# A nanobody against Penicillium cytochrome b5

The target is cytochrome b5 from Penicillium, a small heme-binding electron carrier, and the sequence used may cover just one domain. The site spans short helices and neighbouring loops, mixing hydrophobic side chains with glutamates and exposed backbone.

Target sequence: MYTLEEVQEHNKTDDVWIVLHNKVYDITRYLEDHPGGSAILFEVAGTDATEAFEETGHSDEARKELEKYHIGDLPTEGRSKLSTFSRSFSRTTNGFD

Starting nanobody: QVQLQESGGGLVQAGGSLRLSCAASGHTSSIKAMGWFRQAPGKEREFVGAIFWGRGYTSYADSVKDRFTISRDNAKNTVYLEMNNLKPEDTAVYYCAAGRRLRLFGRIEDQFDYWGQGTQVTVSS

Here is the predicted structure of the unmutated complex.
Amino acid sequence: MYTLEEVQEHNKTDDVWIVLHNKVYDITRYLEDHPGGSAILFEVAGTDATEAFEETGHSDEARKELEKYHIGDLPTEGRSKLSTFSRSFSRTTNGFD
Amino acid sequence: QVQLQESGGGLVQAGGSLRLSCAASGHTSSIKAMGWFRQAPGKEREFVGAIFWGRGYTSYADSVKDRFTISRDNAKNTVYLEMNNLKPEDTAVYYCAAGRRLRLFGRIEDQFDYWGQGTQVTVSS
Repeated sequence: MYTLEEVQEHNKTDDVWIVLHNKVYDITRYLEDHPGGSAILFEVAGTDATEAFEETGHSDEARKELEKYHIGDLPTEGRSKLSTFSRSFSRTTNGFD
Repeated sequence: QVQLQESGGGLVQAGGSLRLSCAASGHTSSIKAMGWFRQAPGKEREFVGAIFWGRGYTSYADSVKDRFTISRDNAKNTVYLEMNNLKPEDTAVYYCAAGRRLRLFGRIEDQFDYWGQGTQVTVSS
């Protein structure tokens, strides 16, 4: 199990972790094998990159390749993060539109 | 959408320097990356380099590393390609490109959805 805080520490060009669907990946060696894509992955290093990953679509083959770099998971937290992360719309955000 | 206009191309002697500019207009707030590609006669278009908007990382093709520098104007949606120690093999049409999404895995060409018309760089020996 890894925390998001631990993942965030791995945001260096020679030490890159990302989160996809609550799974933690150490993709440092992927970058060595795929040099054309390295700078783009540095933009998301140390973060949850699930939204960016799904926005552009990736093949089943690409998803299988990533399993090689899976090192662990985030803790499965219940509803508490989602319910508390609601952006407090009841107070402020409706004034923006 | 996004429109790109290159400028700064021309004729230069080998060993010389040249600075290309690319101005972006339209829906520029969504840009995540801009880059440069080039195409010499009879060759396929090849990646030269890119700069990313988030953390500012740059990437370069091996053939131009240490000679070319990409930079961004903080106040404008303009990127530059500073080309130093130019060689005849750098002769090509140079294209500016921009992307609005981060394609995390794939070819570098797949990052870019918008392309300029190109500017000719000719390096004489």

Residues are numbered sequentially along each chain, not by an antibody scheme. All structures and outcomes here are computed predictions, untested by experiment.

At the start, the binder's CDR2 loop lies along target residues Ala39 to Ala45, while CDR3 reaches target Tyr30, Leu41 and the stretch from Ala52 to His58. Each mutant is made from, and compared with, the working design, meaning the best so far.

## CDR3 residues 104 to 106 and the CDR2 loop

The first mutant pairs Ser59→Trp in CDR2 with Leu104→Tyr in CDR3, and predicted binding is much weaker. Binder Ser59 only grazes target Ala39, whereas Leu104 rests against target Val44, Ala52 and Phe53. The mutant cannot be placed reliably. Tyrosine may be too bulky for the leucine's niche, but the tryptophan could also be responsible.

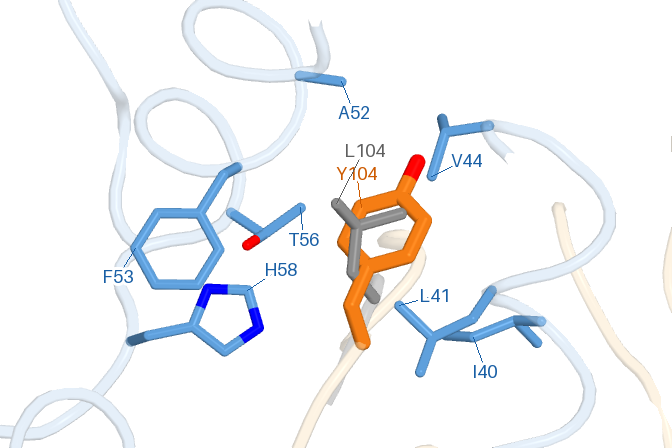
Binder Leu104→Tyr, with the old side chain gray, the new one orange, and target residues including Val44, Ala52 and Phe53 blue. Here and below, any dashes link polar atoms that lie close in one sampled model; the description keeps to bonds found in a majority of the models.

Combining Tyr57→Pro in CDR2 with Leu104→Asn gives a large predicted loss. No dependable binding geometry emerges. Proline removes the ring that lies on target Phe42 and constrains the backbone, while asparagine brings a polar amide to a hydrophobic patch. Either could account for the result.

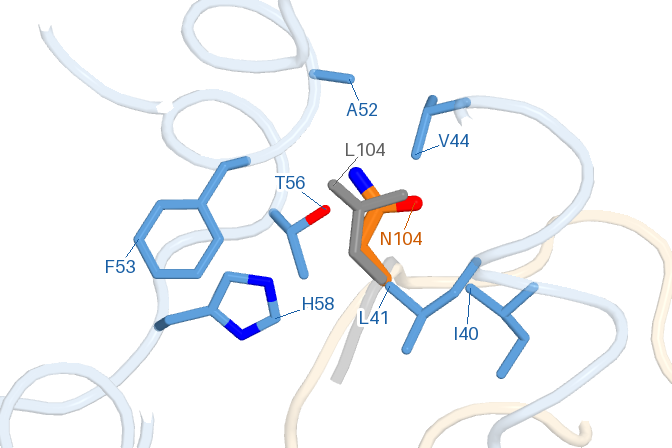
Binder Leu104→Asn, with target Ile40, Leu41, Val44, Ala52 and Phe53.

With Gly54→Arg in CDR2 and Phe105→Tyr in CDR3, the modelled interface improves, and both mutations enter the working design. Arg54 keeps the glycine's backbone hydrogen bond to target Glu43, and also lies against that residue and bonds to its backbone. Tyr105 hydrogen-bonds to target Tyr30, trading contact with Leu41 and Leu66 for His34, Pro35, Thr56 and Ala62. Its hydroxyl may favor these more polar surroundings. Elsewhere, binder Arg101 gains a salt bridge to target Glu55, and binder Arg103 loses its bonds to the target backbone. Neither mutation can be credited alone.

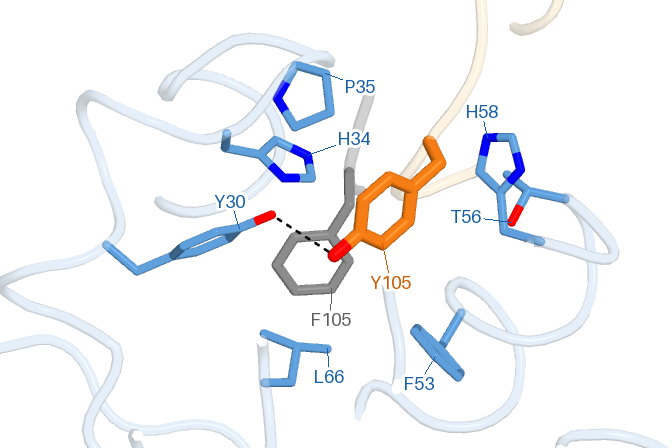
Binder Phe105→Tyr among target Tyr30, His34, Pro35, Phe53, His58 and Leu66.

Gly106→Ala in CDR3 is predicted to be beneficial and is carried forward. Like the glycine, the alanine only brushes target Gly36 and Thr56. Binder Arg54 gains a hydrogen bond to the backbone of target Ala45, while binder Tyr57 and Leu104 lose some packing. Local contacts do not explain the gain, though alanine may steady the loop.

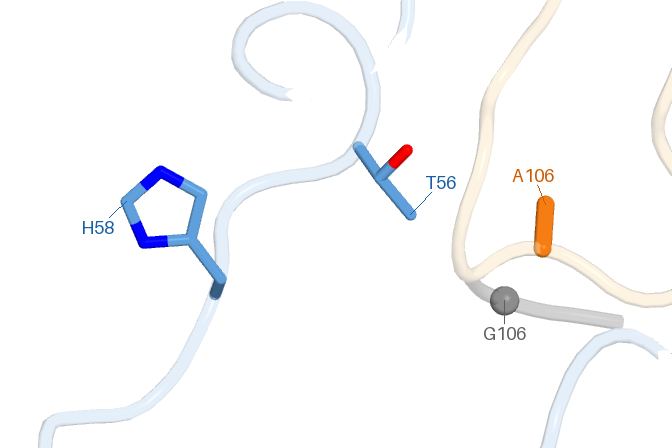
Binder Gly106→Ala beside target Thr56 and His58.

## CDR2 and the helix around target Glu43

Phe52→Ile in CDR2 makes predicted binding far weaker. The binder's phenylalanine covers target Ala39, Ile40 and Glu43, and with isoleucine there is no trustworthy placement. Hydrophobicity alone seems insufficient: a flat ring probably spans this helix face in a way that a shorter, branched chain cannot.

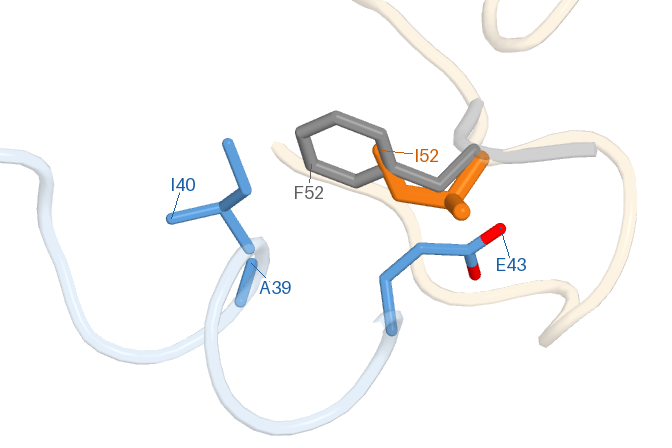
Binder Phe52→Ile, laid onto the earlier design's pose, with target Ala39, Ile40 and Glu43.

The mutant carrying Phe52→Met and Arg54→Lys is predicted to bind much worse. Methionine reaches the same target residues as phenylalanine. Lysine keeps the backbone hydrogen bond to target Glu43, but loses arginine's packing there and its bonds to the backbone of Glu43 and Ala45. Charge alone may not replace arginine's branched array of hydrogen-bond donors, although the missing ring is an equally plausible cause.

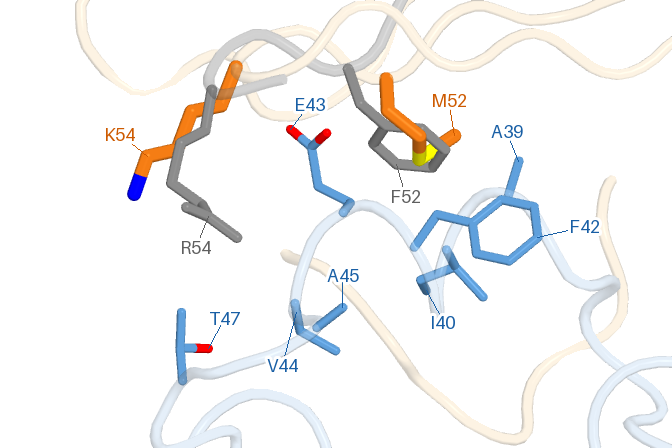
Binder Phe52→Met and Arg54→Lys, with target Ala39, Ile40, Glu43 and Ala45.

## CDR3 near target Thr56

Tyr105→Arg is predicted to be deleterious. The arginine still lies against target Phe53, Thr56 and Ala62, but hydrogen bonds to Tyr30 and Thr56 disappear, along with contact with His34 and Pro35. A flexible, charged chain apparently fills this ring-lined space less well than tyrosine.

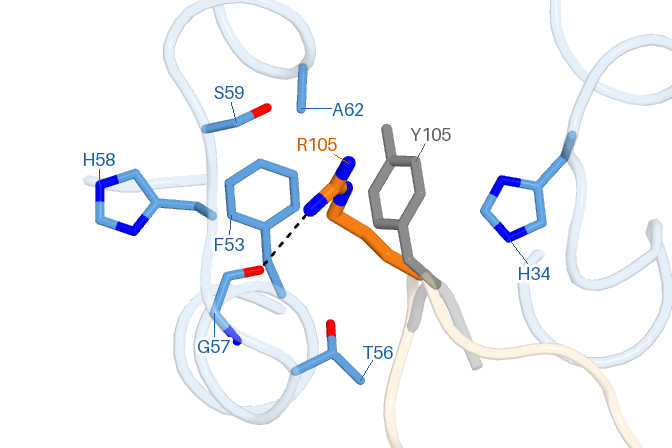
Binder Tyr105→Arg, with target His34, Phe53, Thr56, His58 and Ala62.

After Ala106→His, the modelled interface deteriorates. Histidine presses against target Thr56 and hydrogen-bonds to it, where alanine makes only light contact, and binder Tyr105 gains packing on target Tyr30. These added contacts do not explain the loss; the larger residue may strain the loop or be costly to desolvate.

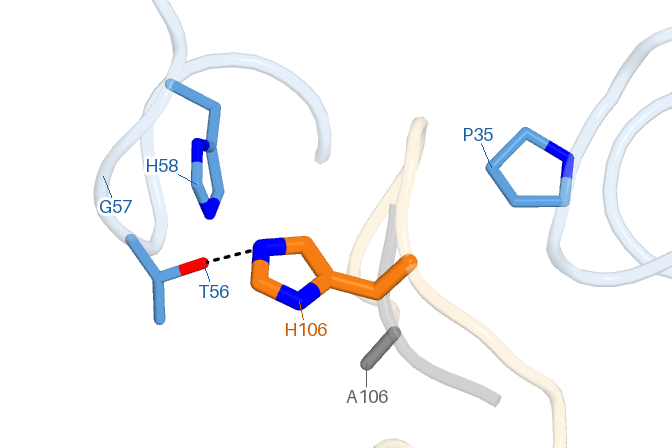
Binder Ala106→His near target Pro35, Thr56, Gly57 and His58.

## Around target Glu43 and Glu55

Together, Phe52→Tyr and Trp53→Leu in CDR2 and Arg101→Lys in CDR3 give a predicted gain, and all three join the working design. Tyr52 covers target Ala39, Ile40 and Glu43 as before, Leu53 remains marginal to target Glu43, and Lys101 preserves the salt bridge to target Glu55. The ring and the positive charge both survive, but the unchanged contacts do not reveal which mutation helps or why.

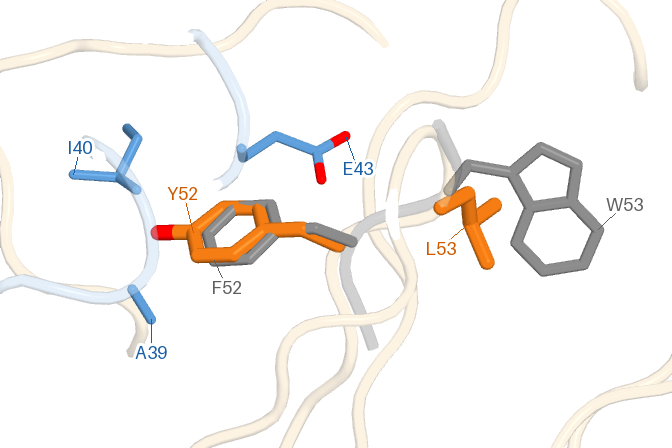
Binder Phe52→Tyr and Trp53→Leu, with target Ala39, Ile40 and Glu43.

With Gly56→Lys in CDR2, predicted binding is weaker. Either residue only skims target Glu43, so the new charge finds no salt bridge, and binder Arg54 loses its bond to the backbone of target Ala45. Glycine may permit a turn that positions the neighbouring arginines.

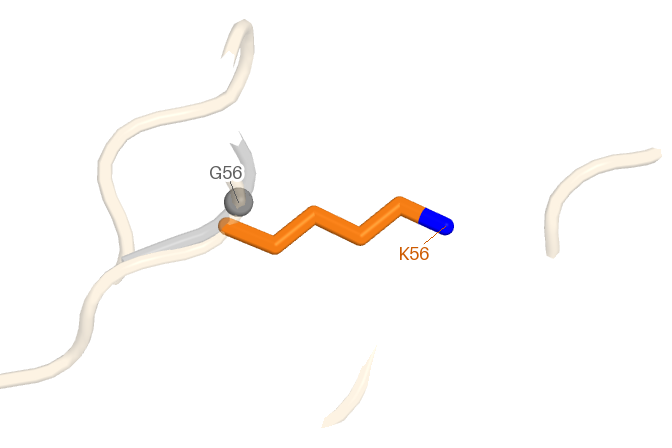
Binder Gly56→Lys, with no target residue close enough to be drawn.

Tyr52→Ser with Arg55→Ser produces a large predicted loss. Ser52 bonds to the backbone of target Ala39 but no longer covers Ala39 and Ile40. Ser55 lacks the arginine's bonds to the backbone of target Asn11 and Phe42. The nanobody shifts, and its Lys101 loses the salt bridge to target Glu55. The serines are probably too short to hold CDR2 in place, though their effects cannot be separated.

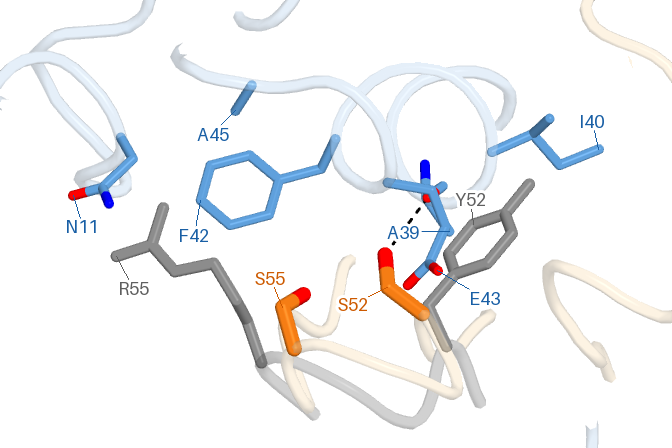
Binder Tyr52→Ser and Arg55→Ser, with target Asn11, Ala39, Ile40, Phe42 and Glu43.

## CDR1 and the far end of CDR3

His27→Tyr in CDR1 is predicted to be neutral and is not kept. Neither side chain makes lasting contact with the target, which probably explains the indifference. Binder residues 103 to 105 lose some interactions with target Thr56 at no evident cost.

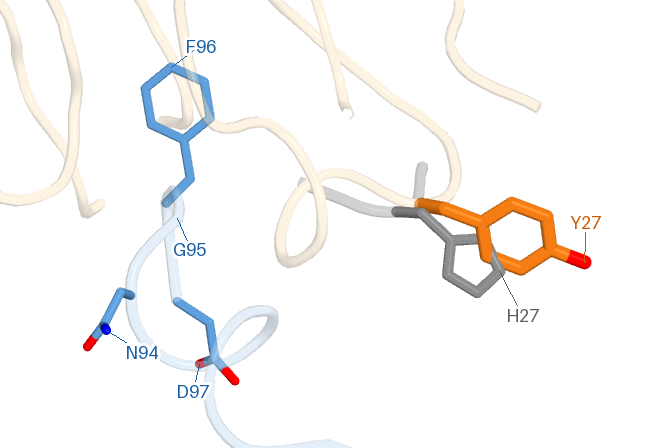
Binder His27→Tyr, with target Asn94, Gly95, Phe96 and Asp97.

Gln111→Tyr in CDR3 is predicted to be strongly deleterious. Tyrosine settles against target Ile40, which the glutamine only brushes in the working design, and binder Tyr105 gains contacts too. However, binder Arg54 and Leu104 lose hydrogen bonds to target Ala45 and His34, respectively, and binder Arg103 leaves target Thr56. The added bulk may disturb how both loops sit.

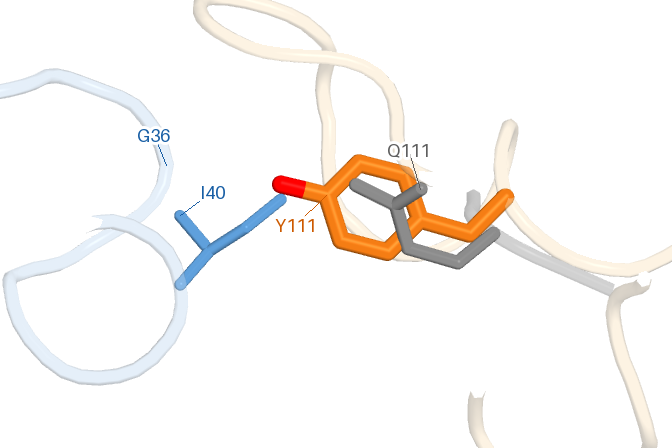
Binder Gln111→Tyr beside target Gly36 and Ile40.

## Across the CDR2 and CDR3 surface

The mutant combining Tyr52→Glu with Arg103→Lys and Ala106→Val is predicted to bind far worse. It has no reliable placement to inspect. Glutamate would replace a ring with a negative charge beside target Glu43, a likely penalty. Altering binder Arg103, which lies on target Glu55 and Thr56, or enlarging binder residue 106 may also contribute.

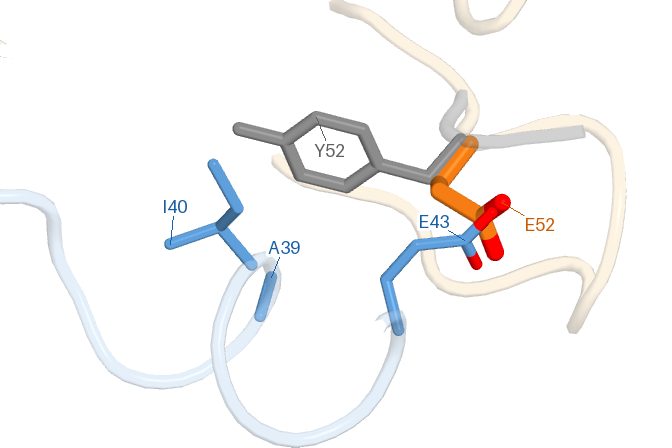
Binder Tyr52→Glu, laid onto the earlier design's pose, with target Ala39, Ile40 and Glu43.

Pairing His27→Asn with Tyr105→Arg weakens predicted binding. Binder residue 27 still makes no consistent contact. Here Arg105 hydrogen-bonds to target Tyr30 and His58 and forms a salt bridge with Glu65, but gives up packing on His34, Phe53 and Thr56. Given the earlier loss with arginine alone, polar contacts seem a poor exchange for the ring's fit.

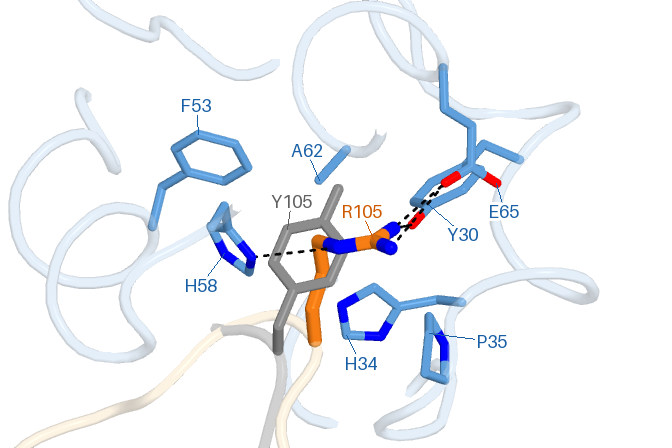
Binder Tyr105→Arg, with target Tyr30, His34, Phe53, His58 and Glu65.

Arg55→Pro and Tyr57→Glu in CDR2, together with Leu102→Ile in CDR3, bring a large predicted loss. The mutant's position on the target is uncertain. Proline cannot supply the arginine's hydrogen bonds to the backbone of target Asn11 and Phe42, and glutamate replaces a ring lying on target Thr13, Ala39 and Phe42 with a negative charge. Binder Leu102 only grazes target Ile40, Glu43, Val44, Ala52 and Glu55, so the CDR2 mutations look the more disruptive, though the effects cannot be told apart.

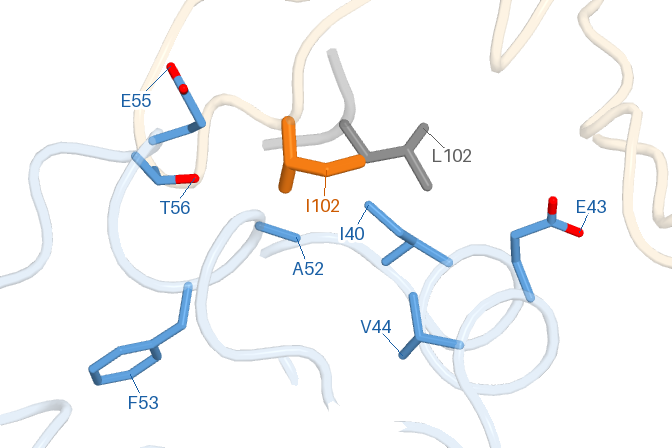
Binder Leu102→Ile, laid onto the earlier design's pose, with target Ile40, Glu43, Val44, Ala52 and Glu55.

With Tyr52→Val and Tyr105→Phe, the modelled interface deteriorates sharply. Valine meets the same target residues as Tyr52, while Phe105 loses the hydrogen bond to target Tyr30 and moves among the target's hydrophobic Ile18, Ile27, Leu41 and Leu66. The nanobody repositions, and its Arg54 exchanges hydrogen bonds at target Glu43 and Ala45 for a salt bridge to Glu43. Valine resembles the isoleucine tried at 52, which makes it a suspect, but neither mutation is isolated.

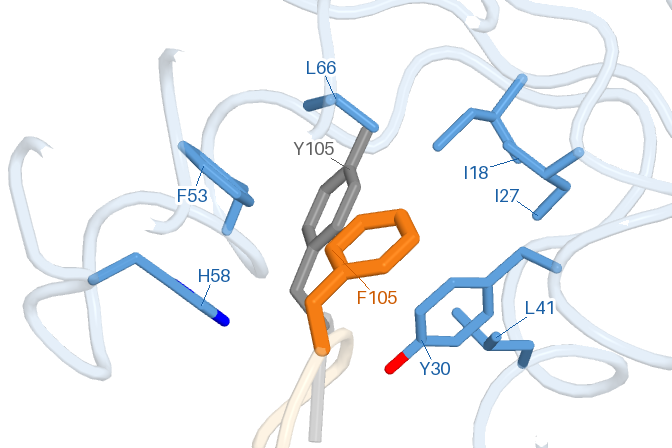
Binder Tyr105→Phe, with the old binder laid onto the new pose, among target Ile18, Ile27, Tyr30, Leu41 and Leu66.

For Arg54→Lys with Leu104→Asn, predicted binding is far weaker. No credible arrangement of the complex results. In the working design, binder Arg54 bonds to the backbone of target Glu43 and Ala45, and binder Leu104 nestles among target Ile40, Leu41, Ala52 and Phe53. Lysine may again miss those bonds, and a polar amide probably suits that hydrophobic patch poorly. Each mutation appears in an earlier large predicted loss, but neither is tested alone.

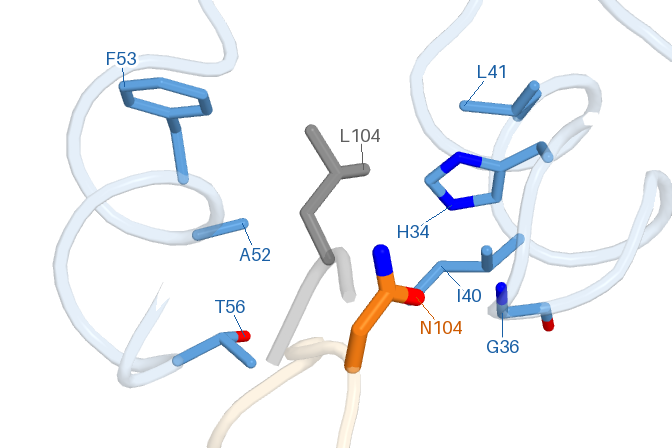
Binder Leu104→Asn, laid onto the earlier design's pose, with target Ile40, Leu41, Ala52 and Phe53.

## The whole interface

The best design overall carries Phe52→Tyr, Trp53→Leu, Gly54→Arg, Arg101→Lys, Phe105→Tyr and Gly106→Ala. It is predicted to bind far better than the starting nanobody, and its interface is modelled with confidence.

Final nanobody: QVQLQESGGGLVQAGGSLRLSCAASGHTSSIKAMGWFRQAPGKEREFVGAIYLRRGYTSYADSVKDRFTISRDNAKNTVYLEMNNLKPEDTAVYYCAAGRKLRLYARIEDQFDYWGQGTQVTVSS

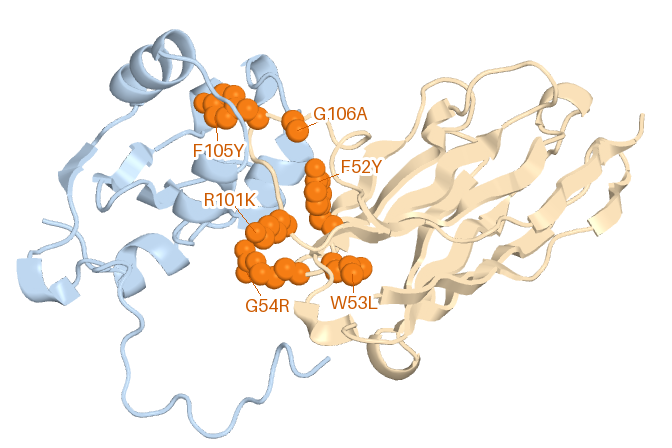
The final complex, with the target pale blue, the binder pale orange, and the side chains that differ from the start as orange spheres.

The predictions favor a binder that holds this site with both CDR2 and CDR3. In CDR2, that means an aromatic ring at 52 over target Ala39, Ile40 and Glu43, arginines at 54 and 55 to bond to exposed target backbone, glycine at 56, and tyrosine at 57 against target Phe42. In CDR3, they favor leucine at 104 in the hydrophobic patch, tyrosine at 105 reaching target Tyr30, and a small alanine at 106. A positive charge at 101 pairs with target Glu55, with binder Arg103 alongside. The evidence for 54, 55, 57, 101, 103 and 104 is less direct, since these positions change only in combined mutants.

The predictions argue against losing the ring at 52, arginine at 105, and larger side chains at 56, 106 or 111, even where these add contacts. With less certainty, they also disfavor a polar or bulkier residue at 104, and prolines or acidic residues on the contact face of CDR2.